Antibody substitutions against DNA damage-inducible protein I

The binder covers a largely helical surface of DNA damage-inducible protein I from Pseudomonadota, where acidic and polar side chains lie beside hydrophobic ones and loops form the rim. All structures and binding effects here are model predictions, not experimental findings.

Target sequence: MRVEITVAKTQTLPPGALDALAEELTRRLNEHFPDDEAHVSVRYASANNLTVMGKGKEAREQVSHILQETWESADDWFPQ

Starting antibody Fv: VH: QITLKESGPTLVKPTQTLTLTCTFSGFYLPLFKIIISWIRQPPGKALEWLASISDDDDKSYNPSLKSRLTVTKDTSKNQVVLTMTNMDPVDTATYYCARQLSKYFGYWGQGTLVTVSS VL: DIQMTQSPSSLSTSVGDRVTITCRASQDIDGYLAWYQQKPGKAPKLLIYDASRRPSGVASRFSGSGSGTDFTFTISSLQPEDVATYFCQQAYSSSATFGQGTKLEIK

Backbone model:
């Protein structure tokens, strides 16, 4: 499973936040989808976007939910 | 860290209008809308959803209470305001605001007890 | 309105026991169901979403299953800190509705 996340360049996020998100989201997705190794990319681009490849529509909704949970619990994995 | 806190009067007389404010903060990813909901719980009874509002100003209301409810936001203050008209003793409840996680209520304020009595 | 009916209304059992609580919807809600834990004087805490999914940080002894109209919440081995009231919630419609709750106590 390949997951690509873009954050609009107009956003100001703390240094290292995108790499930390990619790492933590990979860990959570591997727990959620143990039979389908996750490869996560998070980068700046012109627009915000989430793309999930190698899975159906239901998996994309699940990845979207996990992404929101991951980011909104950032104190657990990105305390600095 | 998502935090929410309800504020407003704790005692209201019958027929008065209740105004509650939810102040929220936290670290939000720009990909997701901020959706704040109001839920109440009468003492010893089930939770009852009242209203929701998103940061793009999409609103929804419990149909059985819709004529009495108004929800608004002040984006600059990270606040959502609930107004409920014509309060009655049966409206005595703990009022919560909550942040939606997808379709579910993932983060809750501590709640504020509102008593409606003469 | 989609009505949610829980069973039982209260339950008393021992530490280490398996606990099962059921929730029935008045119509087909697919898998759009959540379970919440509420301790006295506290706000509800989300334990299960989409019928069977656990948020990060929720203990693995909590689980859920079901689809359509019949849903089950399970605690595999009851711990002392699990004393609470448990509620289901349908998320099928924008008008969320909640079950009446199940009060769980330790003998």
């Amino acid at each position: 499973m390949r997951v690509e996340i873009t954050v609009a360049k107009t956003q100001t996020l703390p240094p290292g936040a995108l790499d930390a998100l990619a790492e933590e989201l990979t860990r959570r997705l591997n727990e959620h989808f143990p039979d389908d190794e996750a490869h996560v990319s998070v980068r700046y681009a012109s627009a915000n976007n989430l793309t999930v490849m190698g899975k159906g529509k239901e998996a994309r909704e699940q990845v979207s939910h996990i992404l929101q949970e991951t980011w909104e619990s950032a104190d657990d994995w990105f305390p600095q | 860290q998502i935090t929410l806190k309800e504020s407003g009067p704790t005692l209201v007389k019958p027929t008065q209008t209740l105004t509650l404010t939810c102040t929220f903060s936290g670290f939000y990813l720009p990909l997701f809308k901020i959706i704040i909901s109001w839920i109440r719980q009468p003492p010893g009874k089930a939770l009852e959803w009242l209203a929701s509002i998103s940061d793009d100003d999409d609103k929804s209301y419990n149909p059985s209470l819709k004529s009495r409810l108004t929800v608004t936001k002040d984006t600059s203050k990270n606040q959502v305001v609930l107004t409920m008209t014509n309060m009655d003793p049966v409206d005595t409840a703990t009022y919560y605001c909550a942040r939606q996680l997808s379709k579910y209520f993932g983060y809750w304020g501590q709640g504020t007890l509102v008593t409606v009595s003469s | 309105d989609i009505q949610m009916t829980q069973s039982p209304s209260s339950l008393s059992t021992s530490v280490g026991d398996r606990v099962t609580i059921t929730c029935r919807a008045s119509q087909d809600i697919d898998g759009y169901l959540a379970w919440y834990q509420q301790k006295p004087g506290k706000a509800p805490k989300l334990l299960i979403y989409d019928a069977s999914r656990r948020p990060s940080g929720v203990a693995s002894r909590f689980s859920g299953s079901g689809s359509g109209t019949d849903f089950t919440f399970t605690i595999s081995s009851l711990q002392p800190e699990d004393v609470a009231t448990y509620f289901c919630q349908q998320a099928y419609s924008s008008s969320a509705t909640f079950g009446q709750g199940t009060k769980l106590e330790i003998k």

Binder residues are marked VH or VL and numbered sequentially along each chain; unmarked residues belong to the target. Each mutant is made from and compared with the baseline, the best design so far.

1. Problem: What does VH p.Leu31Glu do to predicted affinity? Solution: It reduces it. VH Leu31, in CDR-H1, rests against Asn48 and Asn49, whereas the glutamate mutant cannot be placed reliably. A charge may be costly where leucine packs.

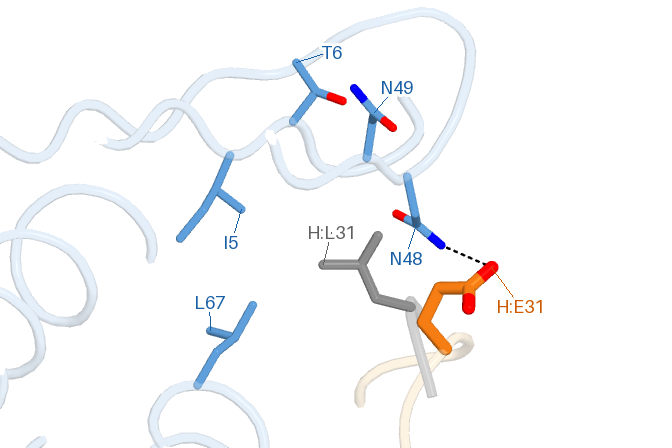
VH p.Leu31Glu is shown near Asn48, Asn49 and Leu67, with the old side chain gray, the new one orange and target residues blue. The close-ups each come from a single predicted structure, whose polar contacts are dashed; the discussion ignores those that don't recur across predictions.

2. Problem: After VH p.Leu31Asp, how well is the antibody expected to bind? Solution: Probably less well than before. Its pose is again uncertain. Shortening the acidic side chain does not rescue binding in the model, suggesting that charge or lost hydrophobic surface is responsible.

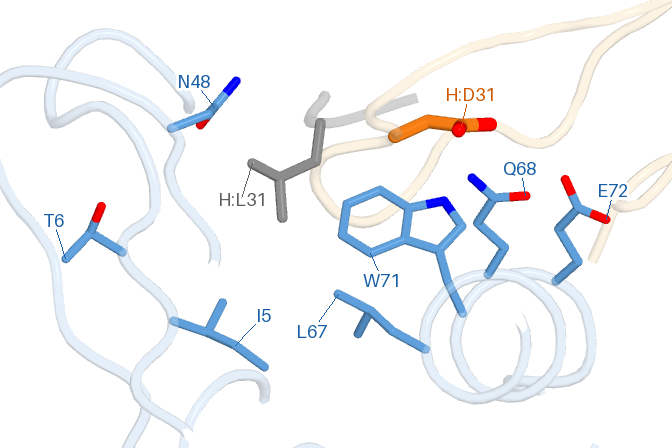
VH p.Leu31Asp is shown with Asn48, Leu67 and Trp71.

3. Problem: Compared with the baseline, does VH p.Leu101Pro improve predicted binding? Solution: No, it declines. VH Leu101, in CDR-H3, lies against His65, Gln68 and Glu69 on a target helix. The mutant has no dependable structure, but proline could both shrink this contact and constrain the loop.

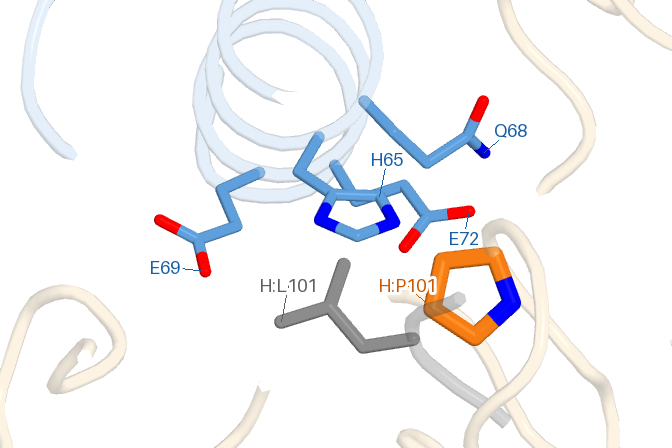
VH p.Leu101Pro is shown with His65, Gln68 and Glu69.

4. Problem: What does VH p.Tyr107Phe do to computed affinity? Solution: It leaves it about the same, and the baseline stands. Either ring at this CDR-H3 position contacts Glu72, so the hydroxyl seems dispensable. Elsewhere, VH Ile2 gains a backbone hydrogen bond with Glu72, while VH Ser102 loses its own to Gln68.

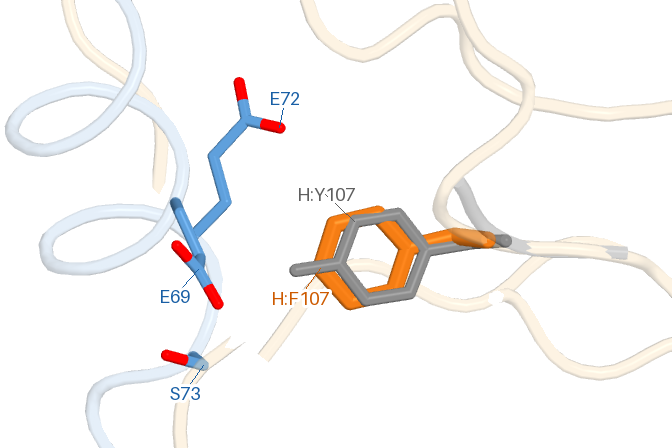
VH p.Tyr107Phe is shown with Glu69, Glu72 and Ser73.

5. Problem: After VH p.Phe32Val, how well is the antibody predicted to bind? Solution: Probably less well. VH Phe32, in CDR-H1, spans Ser64, Leu67 and Gln68. Valine is also hydrophobic but may be too short to cover that patch, although the mutant's contacts remain uncertain.

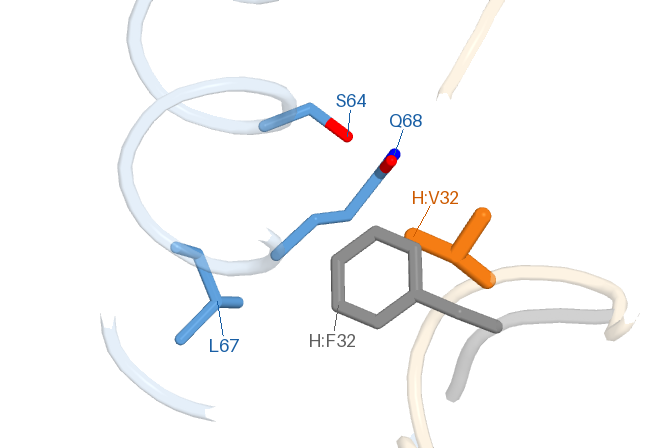
VH p.Phe32Val is shown with Ser64, Leu67 and Gln68.

6. Problem: Does VH p.Ser102Gln improve modelled binding over the baseline? Solution: Yes, it improves, and the substitution is carried forward. This CDR-H3 residue keeps its contact with His65 and its backbone hydrogen bond to Gln68, and adds a side-chain bond to Gln68. Glutamine's longer reach plausibly lets the amides pair.

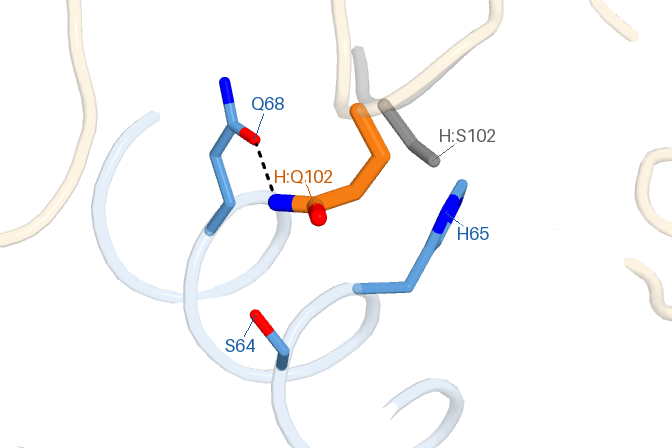
VH p.Ser102Gln is shown with Ser64, His65 and Gln68.

7. Problem: What does VH p.Phe27Leu do to predicted affinity? Solution: It reduces it. In the baseline, this CDR-H1 ring nestles against Leu13, Pro14 and Trp71. Leucine retains the Pro14 and Trp71 contacts, including a backbone hydrogen bond to Trp71, but misses Leu13. It probably fills this hydrophobic patch less completely.

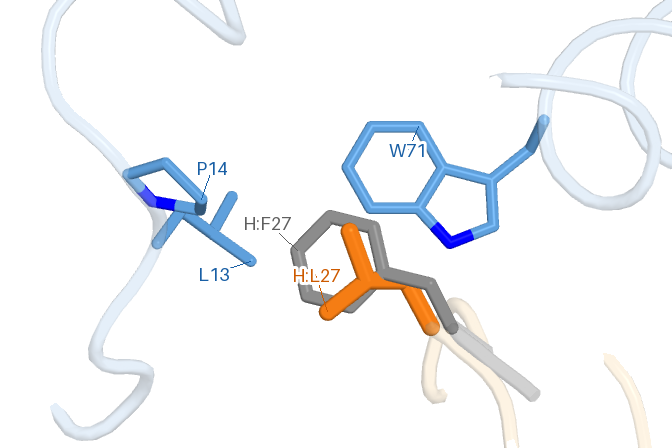
VH p.Phe27Leu is shown with Leu13, Pro14 and Trp71.

8. Problem: After VH p.Leu31Asn, how well is the antibody expected to bind? Solution: Probably far less well. Leucine's packing against Asn48 and Asn49 gives way to an unresolved pose. Asparagine is neutral, so lost hydrophobic character explains the results at this position better than charge alone.

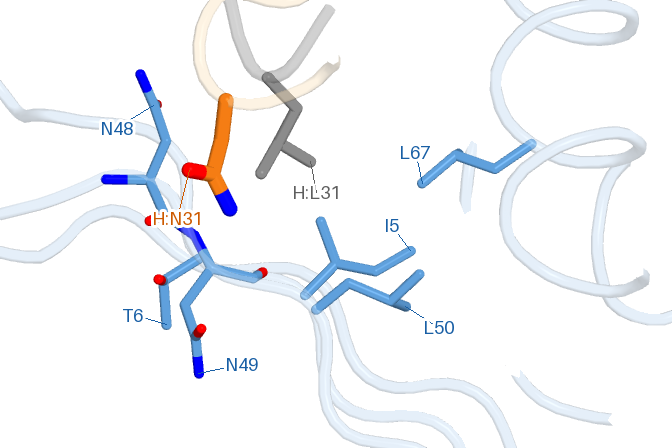
VH p.Leu31Asn is shown with Asn48, Asn49 and Leu50.

9. Problem: Against the baseline, does VH p.Phe32Ser improve predicted binding? Solution: No, it declines sharply. The ring covering Ser64, Leu67 and Gln68 is gone, and no trustworthy pose emerges. Serine gives up hydrophobicity as well as bulk, which may explain why the loss is larger than with valine.

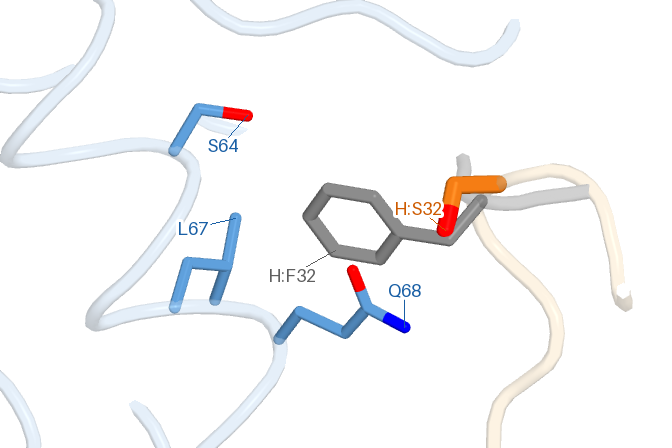
VH p.Phe32Ser is laid onto the earlier design's pose beside Ser64, Leu67 and Gln68.

10. Problem: What does VL p.Gly31Tyr do to computed affinity? Solution: It raises it, giving a new baseline. Glycine at this CDR-L1 position makes no lasting contact, whereas tyrosine leans on Glu58 and hydrogen-bonds to Glu61. VL Tyr32 also gains a hydrogen bond to Glu61, and VH Gln102 now touches and hydrogen-bonds to Ser64, which VH Phe32 leaves. The benefit may come from this wider footprint.

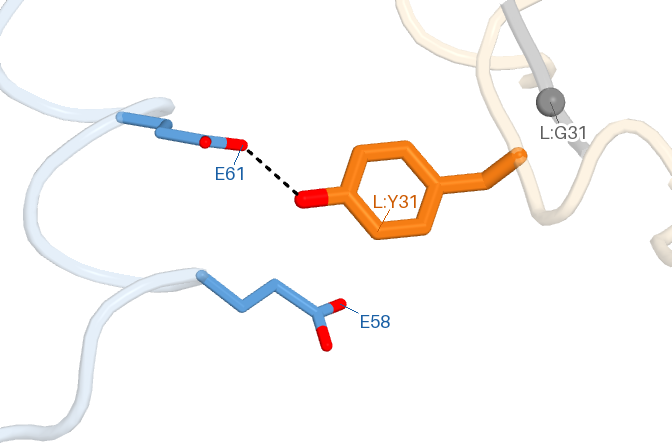
VL p.Gly31Tyr is shown with Glu58 and Glu61.

11. Problem: After VH p.Arg99His, how well is the antibody predicted to bind? Solution: Probably better than before, and the substitution is kept. In CDR-H3, arginine's salt bridge with Glu72 becomes a hydrogen bond plus packing, while VH Leu101 loses its packing against His65. A compact polar ring may fit here better than a long, flexible cation.

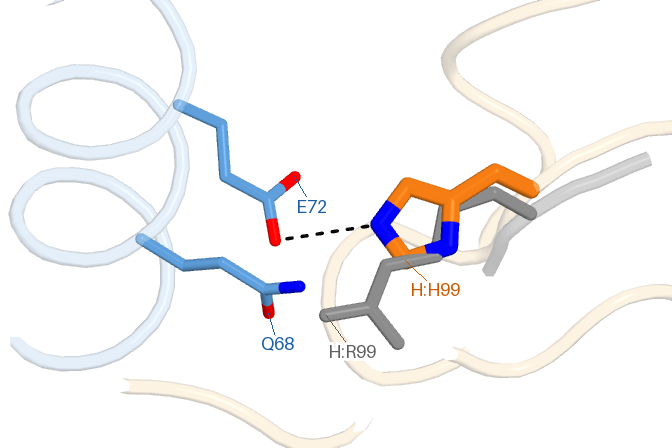
VH p.Arg99His is shown with Gln68 and Glu72.

12. Problem: Does VL p.Tyr31Pro + p.Tyr49Phe + p.Ser56Gln improve modelled binding over the baseline? Solution: Yes, and all three are carried forward. VL Pro31 still contacts Glu58 but cannot supply tyrosine's hydrogen bond to Glu61. Framework VL Phe49 stays against His65. VL Gln56, in CDR-L2, keeps the backbone hydrogen bond to Glu69 and now reaches Arg28. Meanwhile, VH Tyr28 gains packing against Trp71 and Gln80 and a backbone bond to Trp71. Because the substitutions arrive together, this mutant cannot apportion the credit.

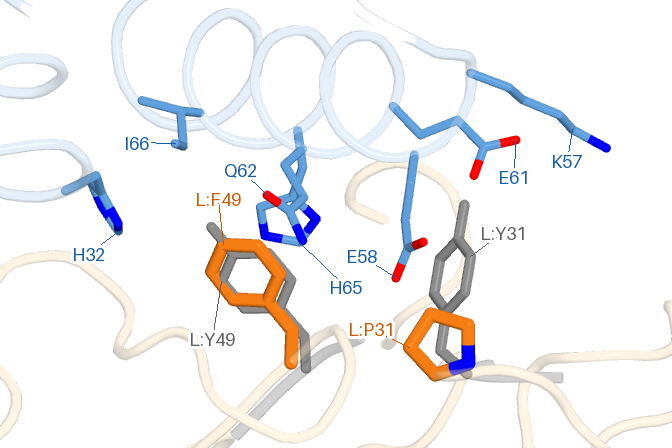
VL p.Tyr31Pro + p.Tyr49Phe are shown with Glu58, Glu61, Gln62 and His65.

13. Problem: What does VH p.Leu101His do to predicted affinity? Solution: It reduces it greatly. In the current baseline, leucine sits against His65, Gln68 and Glu69, with a backbone hydrogen bond to His65. The mutant's placement is uncertain. Taken with the proline result, this suggests a need for leucine's shape and nonpolar surface, even among polar neighbours.

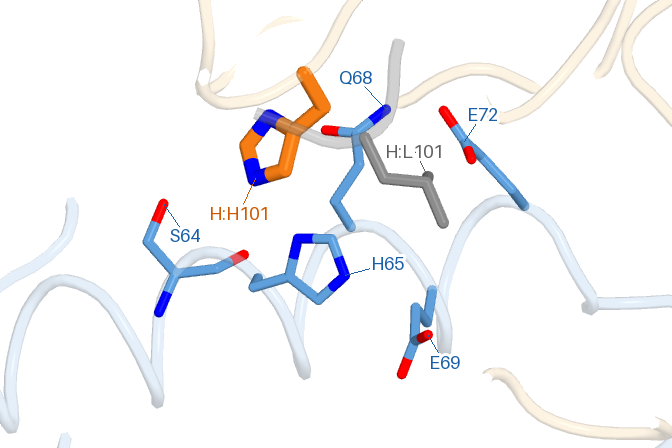
VH p.Leu101His is shown with His65, Gln68 and Glu69.

14. Problem: After VH p.Tyr107His, how well is the antibody expected to bind? Solution: Probably far less well. Tyrosine only grazes Glu72 and Ser73, and histidine grazes Glu72, so direct contacts do not explain the drop. Elsewhere, VH Tyr28 loses packing against Trp71 and Gln80, and VH Gln100 loses its backbone hydrogen bond to Gln68. Since phenylalanine is tolerated in an earlier baseline, a larger, more hydrophobic ring may support the surrounding loops.

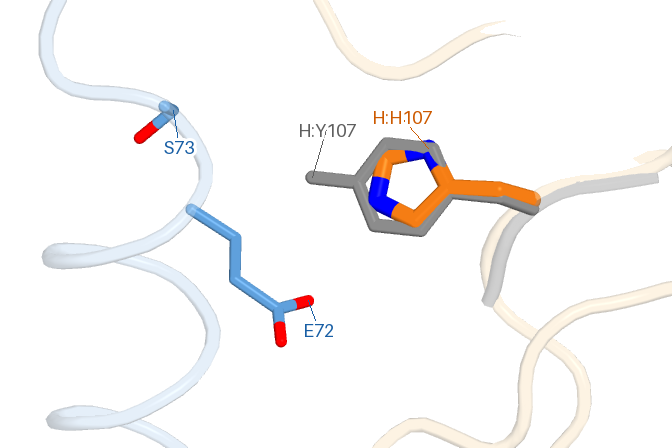
VH p.Tyr107His is shown with Glu72 and Ser73.

15. Problem: Compared with the baseline, does VL p.Gln56Gly improve predicted binding? Solution: No, it declines. The backbone bond to Glu69 survives, but the Arg28 contact disappears. VH Tyr28 also loses its backbone bond to Trp71 and its Gln80 contact, and VL Arg53 no longer packs against Gln62. Glutamine appears useful, whether through its reach or by keeping the loop steadier than glycine does.

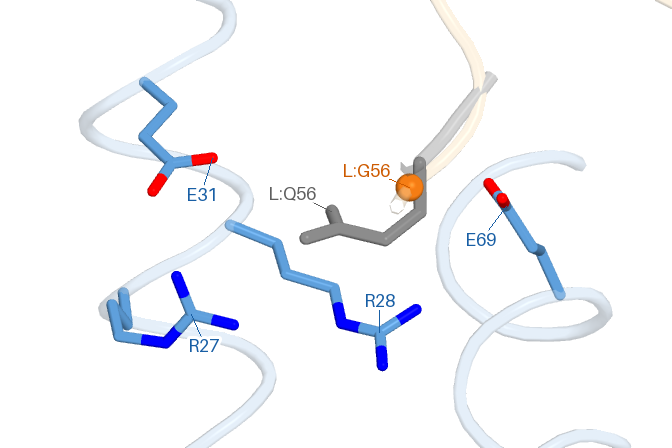
VL p.Gln56Gly is shown with Arg27, Arg28, Glu31 and Glu69.

16. Problem: What does VL p.Arg53Phe do to computed affinity? Solution: It reduces it. This CDR-L2 arginine lies along His32, Phe33 and Gln62, hydrogen-bonding to Gln62 and the His32 backbone. Phenylalanine keeps only the packing against Phe33 and Gln62. Its ring cannot donate those hydrogen bonds, a likely reason for the decline.

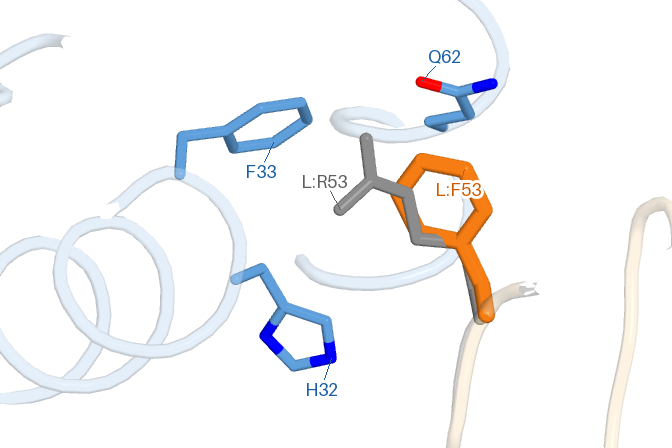
VL p.Arg53Phe is shown with His32, Phe33 and Gln62.

The best design overall is mutant 12, predicted to bind far better than the start and modelled with a confident interface. Relative to the start, it carries VH p.Arg99His + p.Ser102Gln and VL p.Gly31Pro + p.Tyr49Phe + p.Ser56Gln.

Final sequence: VH: QITLKESGPTLVKPTQTLTLTCTFSGFYLPLFKIIISWIRQPPGKALEWLASISDDDDKSYNPSLKSRLTVTKDTSKNQVVLTMTNMDPVDTATYYCAHQLQKYFGYWGQGTLVTVSS VL: DIQMTQSPSSLSTSVGDRVTITCRASQDIDPYLAWYQQKPGKAPKLLIFDASRRPQGVASRFSGSGSGTDFTFTISSLQPEDVATYFCQQAYSSSATFGQGTKLEIK

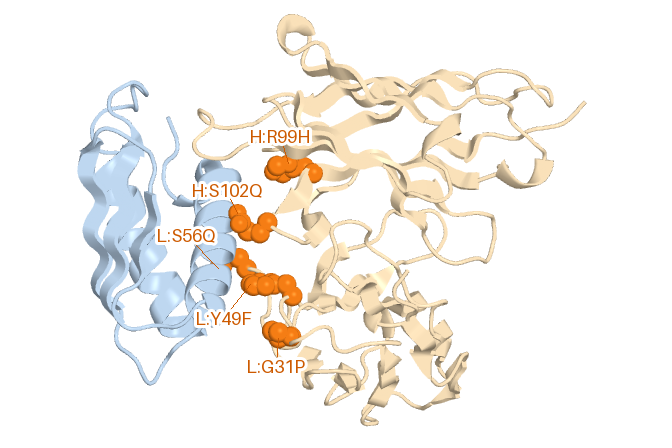
The final complex shows the target in pale blue and the binder in pale orange, with side chains that differ from the start as orange spheres.

For this target, the predictions favor a hydrophobic CDR-H1 around Leu67 and Trp71, with phenylalanine at VH 27 and 32 and leucine at VH 31. Their exact partners can shift: in the final model, VH Phe27 meets Glu72 and VH Leu31 meets Trp71. Along the helix from Ser64 to Glu72, they favor leucine at VH 101 for packing, with histidine at VH 99 and glutamine at VH 102 for hydrogen bonds. VH 107 appears to need tyrosine or phenylalanine despite little direct contact.

On VL, the predictions favor a hydrogen-bonding arginine at 53, glutamine at 56, and a side chain at 31 that reaches Glu58, while an aromatic ring at VL 49 stays against His65. They disfavor acidic or small polar residues at VH 31, smaller side chains at VH 27 or 32, proline or histidine at VH 101, histidine at VH 107, phenylalanine at VL 53 and glycine at VL 56.